A binder for this site on the bacterial molecular chaperone DnaJ faces a mixed, mostly helical surface. Leucine, phenylalanine and tryptophan side chains offer nonpolar area to cover, but they lie among charged and polar groups that are costly to take out of water without a partner. The design is an 88-residue minibinder. Every structure and outcome here is a prediction, with no binding measurements behind it.

Target sequence: MTKRSETFLSLVHSDPANPLFRFSLGQCLLQEGKAQDALIHLEKAAAAKADWMMPKILLGKCYLALGQKEPAKVVLQEALQCAVSQGHEDPEAELRVLLSQL

Starting binder: MSEESEDERYAGLTPAERRLYERLKKLYREWFKGDPDEEFDRIERAARENGQTVSEVFRELGYQFIEMFPEGDEELEEALEEVEAERQ

Folding the sequences together gives this model.
Amino acid sequence: MTKRSETFLSLVHSDPANPLFRFSLGQCLLQEGKAQDALIHLEKAAAAKADWMMPKILLGKCYLALGQKEPAKVVLQEALQCAVSQGHEDPEAELRVLLSQL
Amino acid sequence: MSEESEDERYAGLTPAERRLYERLKKLYREWFKGDPDEEFDRIERAARENGQTVSEVFRELGYQFIEMFPEGDEELEEALEEVEAERQ
Repeated sequence: MTKRSETFLSLVHSDPANPLFRFSLGQCLLQEGKAQDALIHLEKAAAAKADWMMPKILLGKCYLALGQKEPAKVVLQEALQCAVSQGHEDPEAELRVLLSQL
Repeated sequence: MSEESEDERYAGLTPAERRLYERLKKLYREWFKGDPDEEFDRIERAARENGQTVSEVFRELGYQFIEMFPEGDEELEEALEEVEAERQ
């Protein structure tokens, strides 16, 4: 069992509305291959702040792992806009490659 | 490194832990566009409620932040290495 997901699960229990905790738990679950379980947490994190790029990237990857290309495309395009407007060049390049493959 | 407004948040942290904390604040501000002081207060409160230490939670957050960035973050990685070396 991964200790990192257990740490963030405890934090989510203490502060369920905290978007950083939701993002961190979702990230750990996605890395464990539990995309279906990660989905709700990443959705909450991505919805909490419109200019949070990283939750949108992970939510998109989560949708792709679940075979849901259209929602993935939508949220990854939102992440690309964040990367461009905020000057995050490396995420921008990665997102453009990822989107070109959809 | 010490700043006048941060003494209570850093009480009991080693210099390596303060380096980690400072880097996490900068990354949070840049990438999450929020007030790191308010968020880190929430982290500290949740950690206390769970019986976790501040040091433990910030280490885990540091590892999570490294995984967020495609190219990594050299300063964050170095800070984590120093903190891990102190635990040994």

Each trial mutates the template, the best design so far, and is compared with it.

## Trial 1: Q52K and Y63F

The binder is changed by Q52K and Y63F, and predicted binding improves. Loop residue Gln52 only grazes target Thr7 and Leu11, whereas lysine packs against Thr7. In helix 4, Phe63 rests on target Arg4 as tyrosine does, so that contact needs no hydroxyl. Neither mutation can be credited alone, and both enter the template.

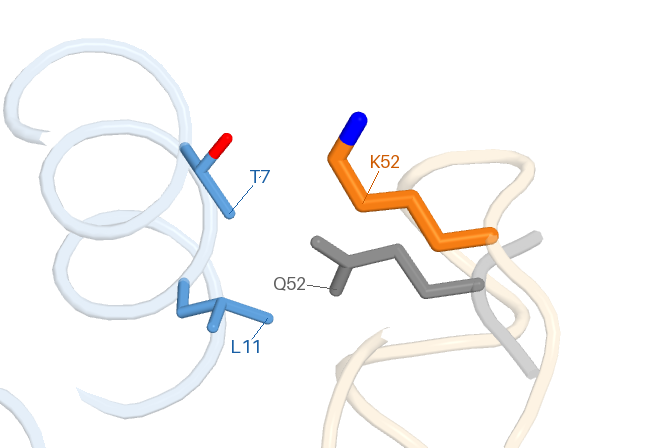
Q52K beside target Thr7 and Leu11, with the old side chain gray, the new one orange and target residues blue. Throughout, dashed lines are the polar contacts of just the one model drawn; some don't hold up in repeat predictions, and the text doesn't count them.

## Trial 2: L61N and F63E

L61N and F63E, when placed in the template, shift predicted binding sharply downward. Leu61 in helix 4 lies against target Phe8 and Phe21, while polar asparagine keeps only Phe8. Glu63 gives up the packing on target Arg4 without forming a salt bridge, and binder Glu60 loses its own bridge to Arg4. Lost nonpolar cover is a likely contributor.

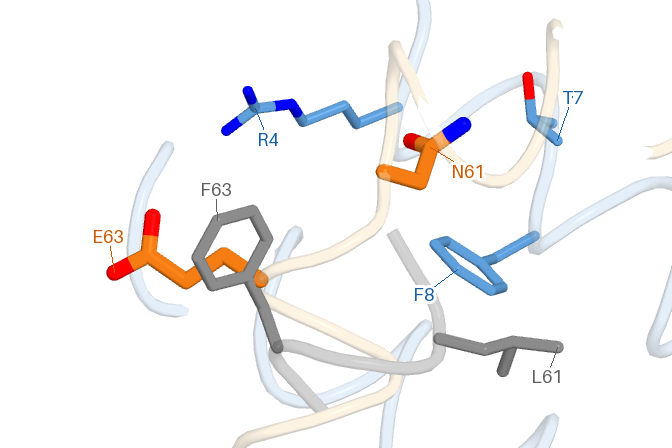
L61N and F63E near target Arg4, Thr7 and Phe8, with the old binder laid onto the new pose.

## Trial 3: F63Y and P70R

For the F63Y and P70R variant, the computed result is a large loss. Tyr63 hardly reaches target Arg4. In the loop after helix 4, Pro70 packs against target Met53 and His88, and arginine trades these for Met54. A flexible, charged residue may fit this patch less well than proline's compact ring.

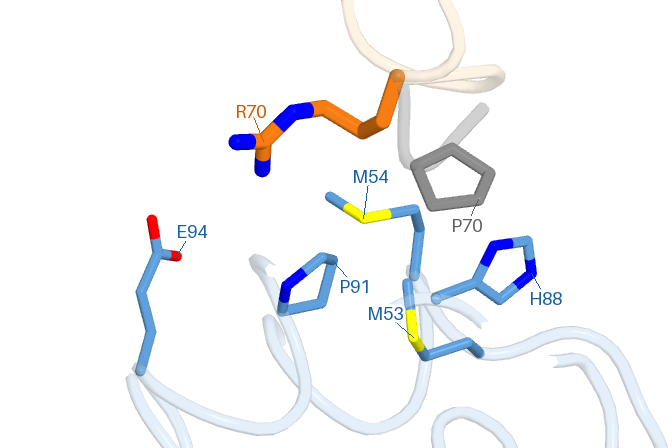
P70R near target Met53, Met54 and His88.

## Trial 4: E60M

If E60M is introduced, the predicted verdict is impairment. Glu60 in helix 4 forms a salt bridge with target Arg4 and packs on Phe8. Methionine lies against Arg4, Thr7 and Phe8, but this broader packing apparently cannot replace the charge pair.

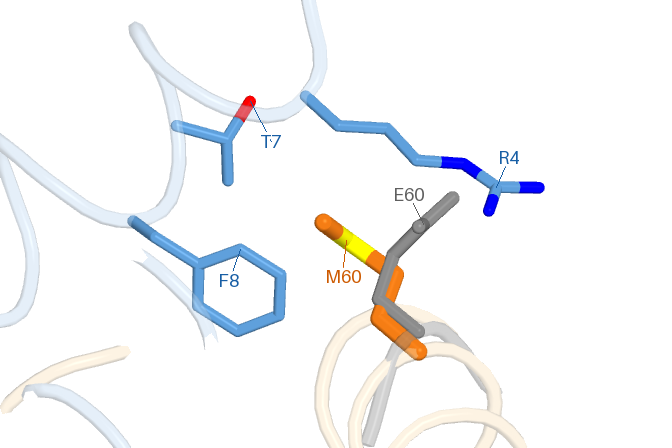
E60M beside target Arg4, Thr7 and Phe8.

## Trial 5: Q64E

With Q64E, modelled binding improves. Gln64 in helix 4 packs on target Phe8 and Ser24 and hydrogen-bonds to Gln27. Glutamate, nearly identical in shape, keeps all of this and adds a salt bridge to target Arg4, the probable source of the gain. Q64E joins the template.

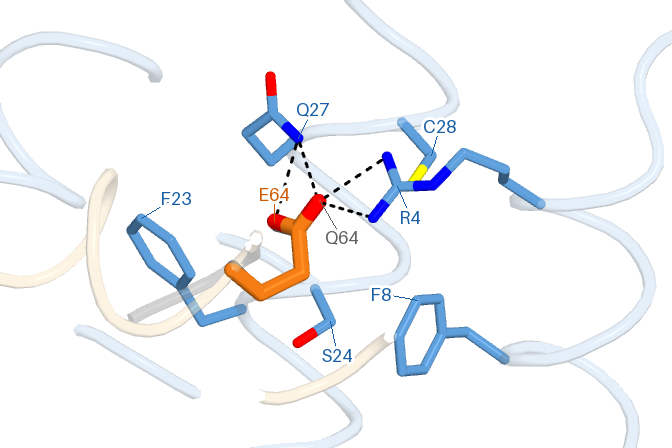
Q64E among target Arg4, Phe8, Ser24 and Gln27.

## Trial 6: W31Y and E49K

The binder is changed by W31Y and E49K, and severe impairment is predicted. In helix 2, Trp31 makes a backbone hydrogen bond with target Lys49, whereas Tyr31 packs on target Trp52. In helix 3, binder Glu49 hydrogen-bonds to target Ser14, which lysine, unable to accept such a bond, only brushes. Either mutation could be responsible.

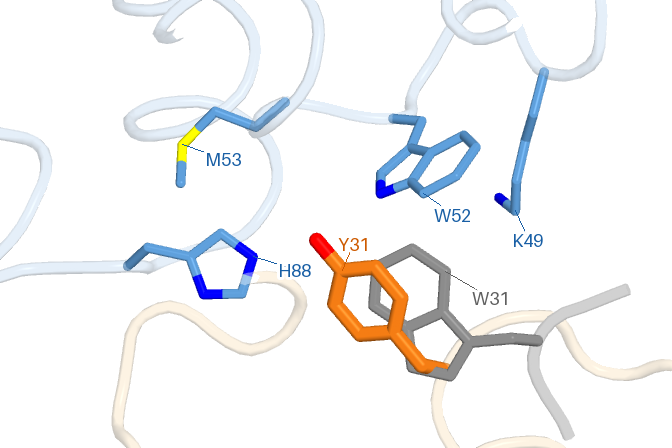
W31Y near target Lys49 and Trp52.

## Trial 7: E60A

Placed in the template, E60A strongly lowers predicted binding. Alanine still touches target Phe8 but cannot pair with Arg4. Both replacements of Glu60 remove the salt bridge and both lose, which points to the charge. Methionine's extra packing may explain its milder loss.

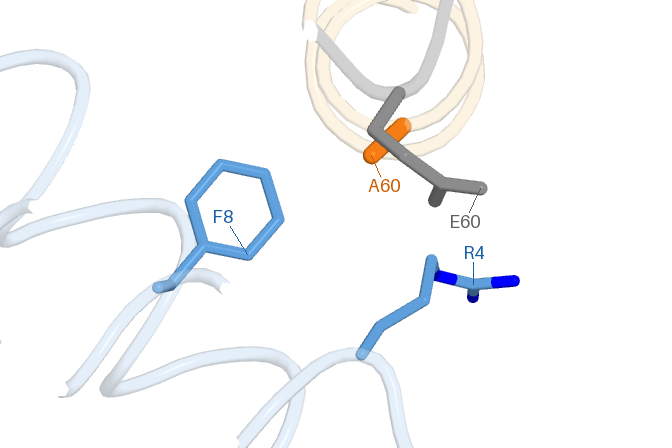
E60A beside target Arg4 and Phe8.

## Trial 8: E39M and G72Q

The E39M and G72Q variant shows a loss in computed binding. Glu39 in helix 3 hydrogen-bonds to target Asn18 and packs on Leu20. Methionine lies on Phe21 instead, and binder Ile43 and Ala46 lose their contacts with that ring, perhaps displaced. Loop position 72 makes no lasting target contact with either residue.

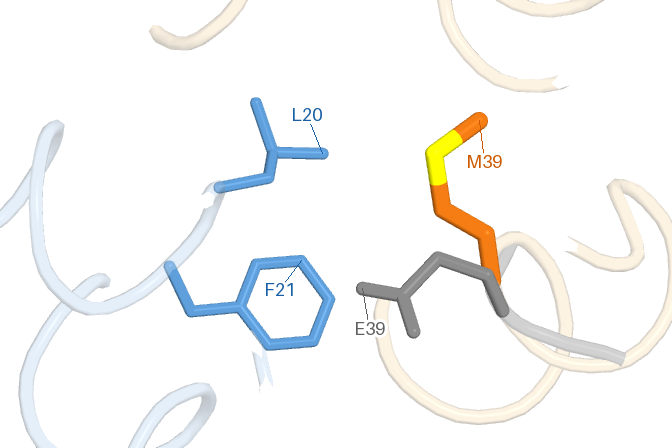
E39M near target Leu20 and Phe21, with the old binder laid onto the new pose.

## Trial 9: I43T

If I43T is introduced, the predicted verdict is heavy impairment. Both residues pack from helix 3 onto target Phe21, but threonine is smaller and brings a hydroxyl, probably making poorer cover for an aromatic ring. Farther away, binder Met68 loses its backbone hydrogen bond to target Trp52.

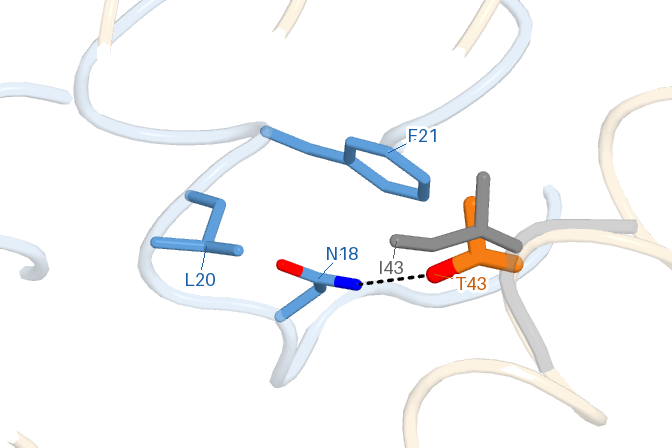
I43T near target Asn18, Leu20 and Phe21.

## Trial 10: F63Y and P70V

With F63Y and P70V, modelled binding suffers greatly. Position 63 only skims target Arg4 with either ring. Valine keeps proline's contacts with target Met53 and His88 but loses Met54, and the backbone bond from binder Met68 to target Trp52 disappears. Proline may hold this loop in shape, although both trials that replace it also carry F63Y.

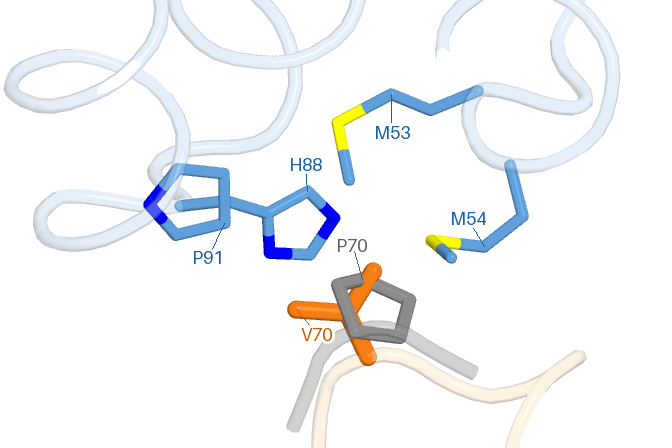
P70V near target Met53, Met54 and His88.

## Trial 11: A46Q

The binder is changed by A46Q, and a steep drop in binding is predicted. Ala46 in helix 3 packs on target Phe21. With glutamine, the binder cannot be placed reliably, so its new contacts are unknown. The longer, polar side chain may simply lack room.

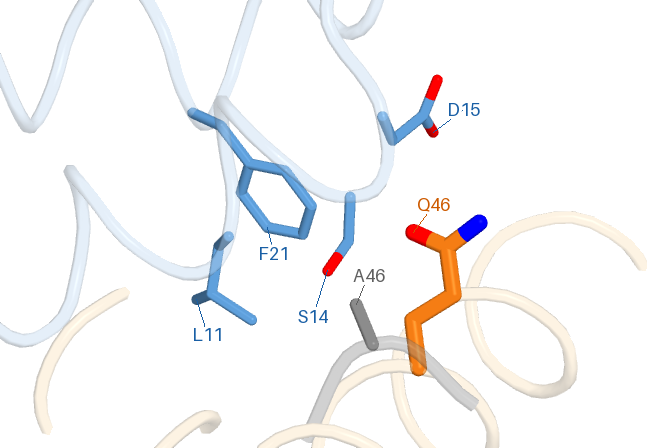
A46Q near target Leu11, Ser14 and Phe21.

## Trial 12: W31Y and M68A

W31Y and M68A, when placed in the template, shift predicted binding favorably. Tyr31 packs on target Lys49 in place of a backbone hydrogen bond. At the end of helix 4, Ala68 gives up methionine's contact with target Leu20 but keeps Phe23, Trp52 and the backbone bond to Trp52. Binder Tyr28 gains a hydrogen bond to target Asn18, and Arg42 reaches target Asp15, so the smaller residues may let the binder settle differently.

Both mutations are carried forward. Since W31Y is compatible with a gain, E49K becomes the likelier cause of the loss in trial 6.

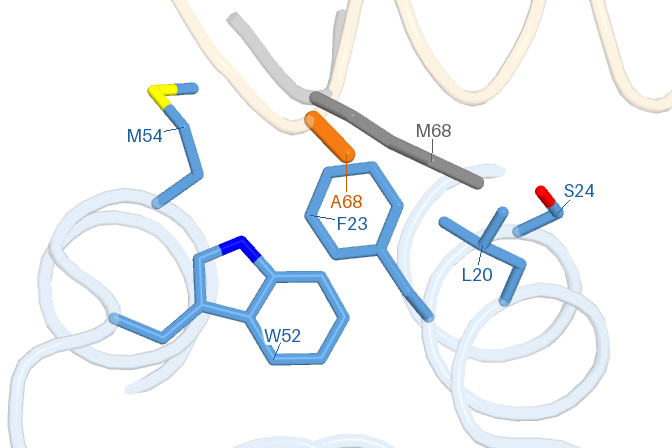
M68A near target Leu20, Phe23 and Trp52.

## Trial 13: A46I

For A46I, the computed result is a large loss. Ala46 now packs on target Ser14. Isoleucine also reaches Leu11, but the salt bridge between binder Glu60 and target Arg4 breaks. With polar and nonpolar replacements both losing, size looks like the constraint here.

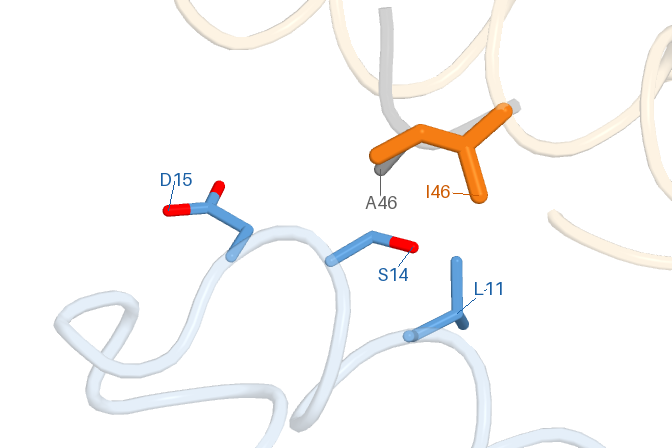
A46I beside target Leu11, Ser14 and Asp15.

## Trial 14: D7M and E71S

If D7M and E71S are introduced, predicted binding is essentially unchanged. Position 7 in helix 1 has no stable target contact, and loop position 71 only grazes target His88, before and after. Binder Pro70 loses its packing on His88 without evident cost. The template is kept.

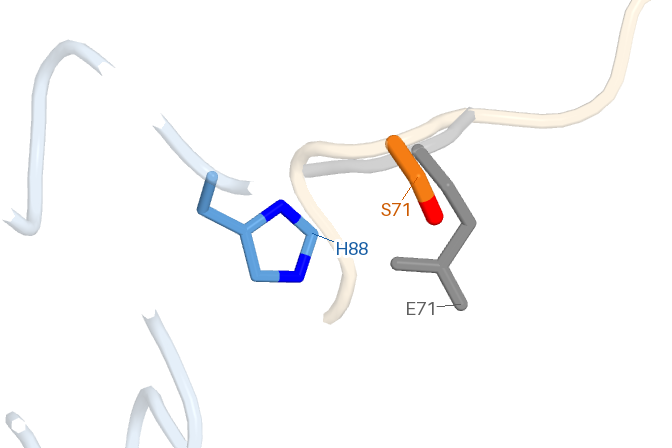
E71S near target His88.

## Trial 15: G72Q and E77Q

With G72Q and E77Q, modelled binding suffers. Neither loop position 72 nor position 77 in helix 5 holds a target contact, before or after, so direct contacts do not explain the result. Binder Pro70 does lose target Met54, hinting that the loop may depend on glycine's backbone freedom.

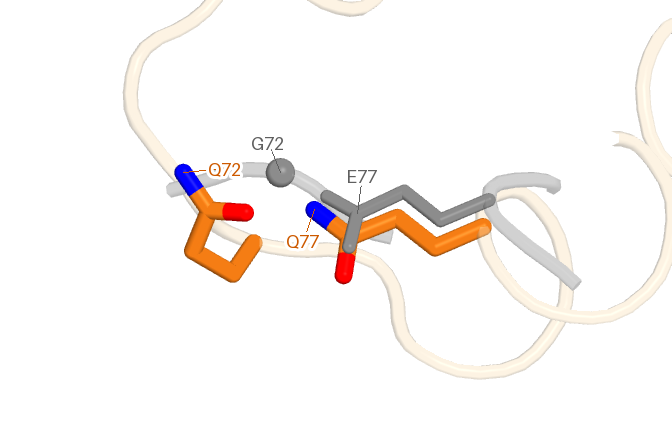
G72Q and E77Q, with no target residue close enough to be drawn.

## Trial 16: I43W and E71I

The binder is changed by I43W and E71I, and marked impairment is predicted. Trp43 still packs on target Phe21, but binder Tyr28 and Glu39 lose contacts with target Asn18, and Ala46 leaves target Ser14. Ile71 drops a marginal contact with target His88. Crowding by the bulky indole is a plausible cause, though it is not tested alone.

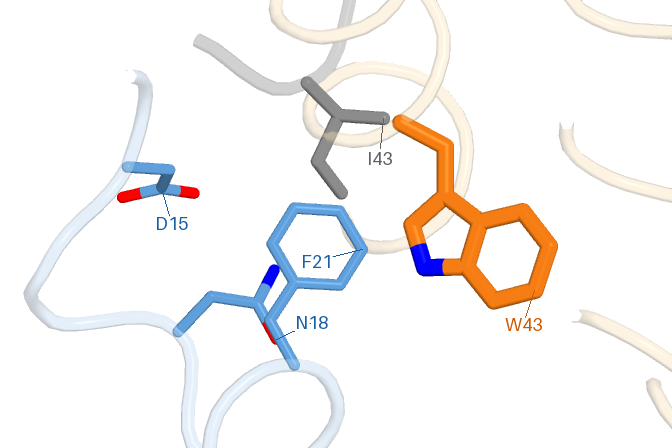
I43W near target Asp15, Asn18 and Phe21.

## Trial 17: N50H and F65M

Placed in the template, N50H and F65M sharply reduce predicted binding. Asn50 in helix 3 packs on target Ser10 and hydrogen-bonds to Ser14, while the larger histidine merely brushes Ser10. In helix 4, Met65 keeps phenylalanine's contact with target Leu20. The binder shifts and loses contacts with target Asn18, possibly because its polar anchor on Ser14 is gone.

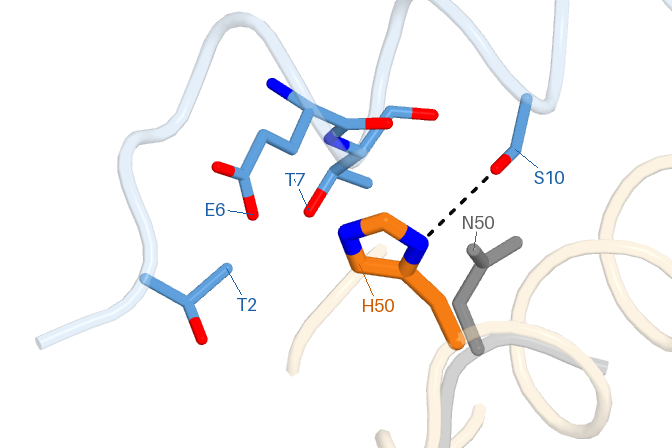
N50H near target Thr7 and Ser10, with the old binder laid onto the new pose.

## The final design

The best design is the template from trial 12, carrying W31Y, Q52K, Y63F, Q64E and M68A. Its interface is modelled with confidence, and it is predicted to bind far better than the starting binder.

Final binder: MSEESEDERYAGLTPAERRLYERLKKLYREYFKGDPDEEFDRIERAARENGKTVSEVFRELGFEFIEAFPEGDEELEEALEEVEAERQ

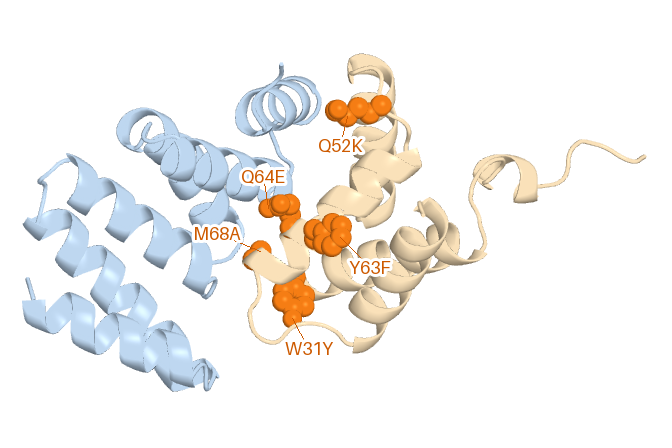
The whole final complex, with the target pale blue, the binder pale orange and side chains that differ from the start as orange spheres.

## What the target wants

The predictions favor nonpolar cover for target Leu20 and Phe21, supplied by binder Tyr28, Phe32, Ile43, Leu61 and Phe65. Binder Phe32, Ala68 and Phe69 gather around target Trp52, Tyr31 rests on target Lys49, and Pro70 meets target Met53, Met54 and His88.

They also favor glutamate at binder positions 60 and 64. In the final model, Glu60 pairs with target Arg4, while Glu64 packs on target Phe8 and hydrogen-bonds to Ser24. Along helix 3, Glu39 bonds to target Asn18, Arg42 pairs with target Asp15, and Glu49 and Asn50 bond to target Ser14.

Single mutations argue against removing the charge at binder position 60, putting a smaller, polar residue at 43, or enlarging Ala46. Paired mutations suggest, less firmly, keeping binder Glu39, Glu49, Asn50, Leu61, Pro70 and Gly72, and avoiding bulk at 43. Extra packing is not favored when it costs a salt bridge.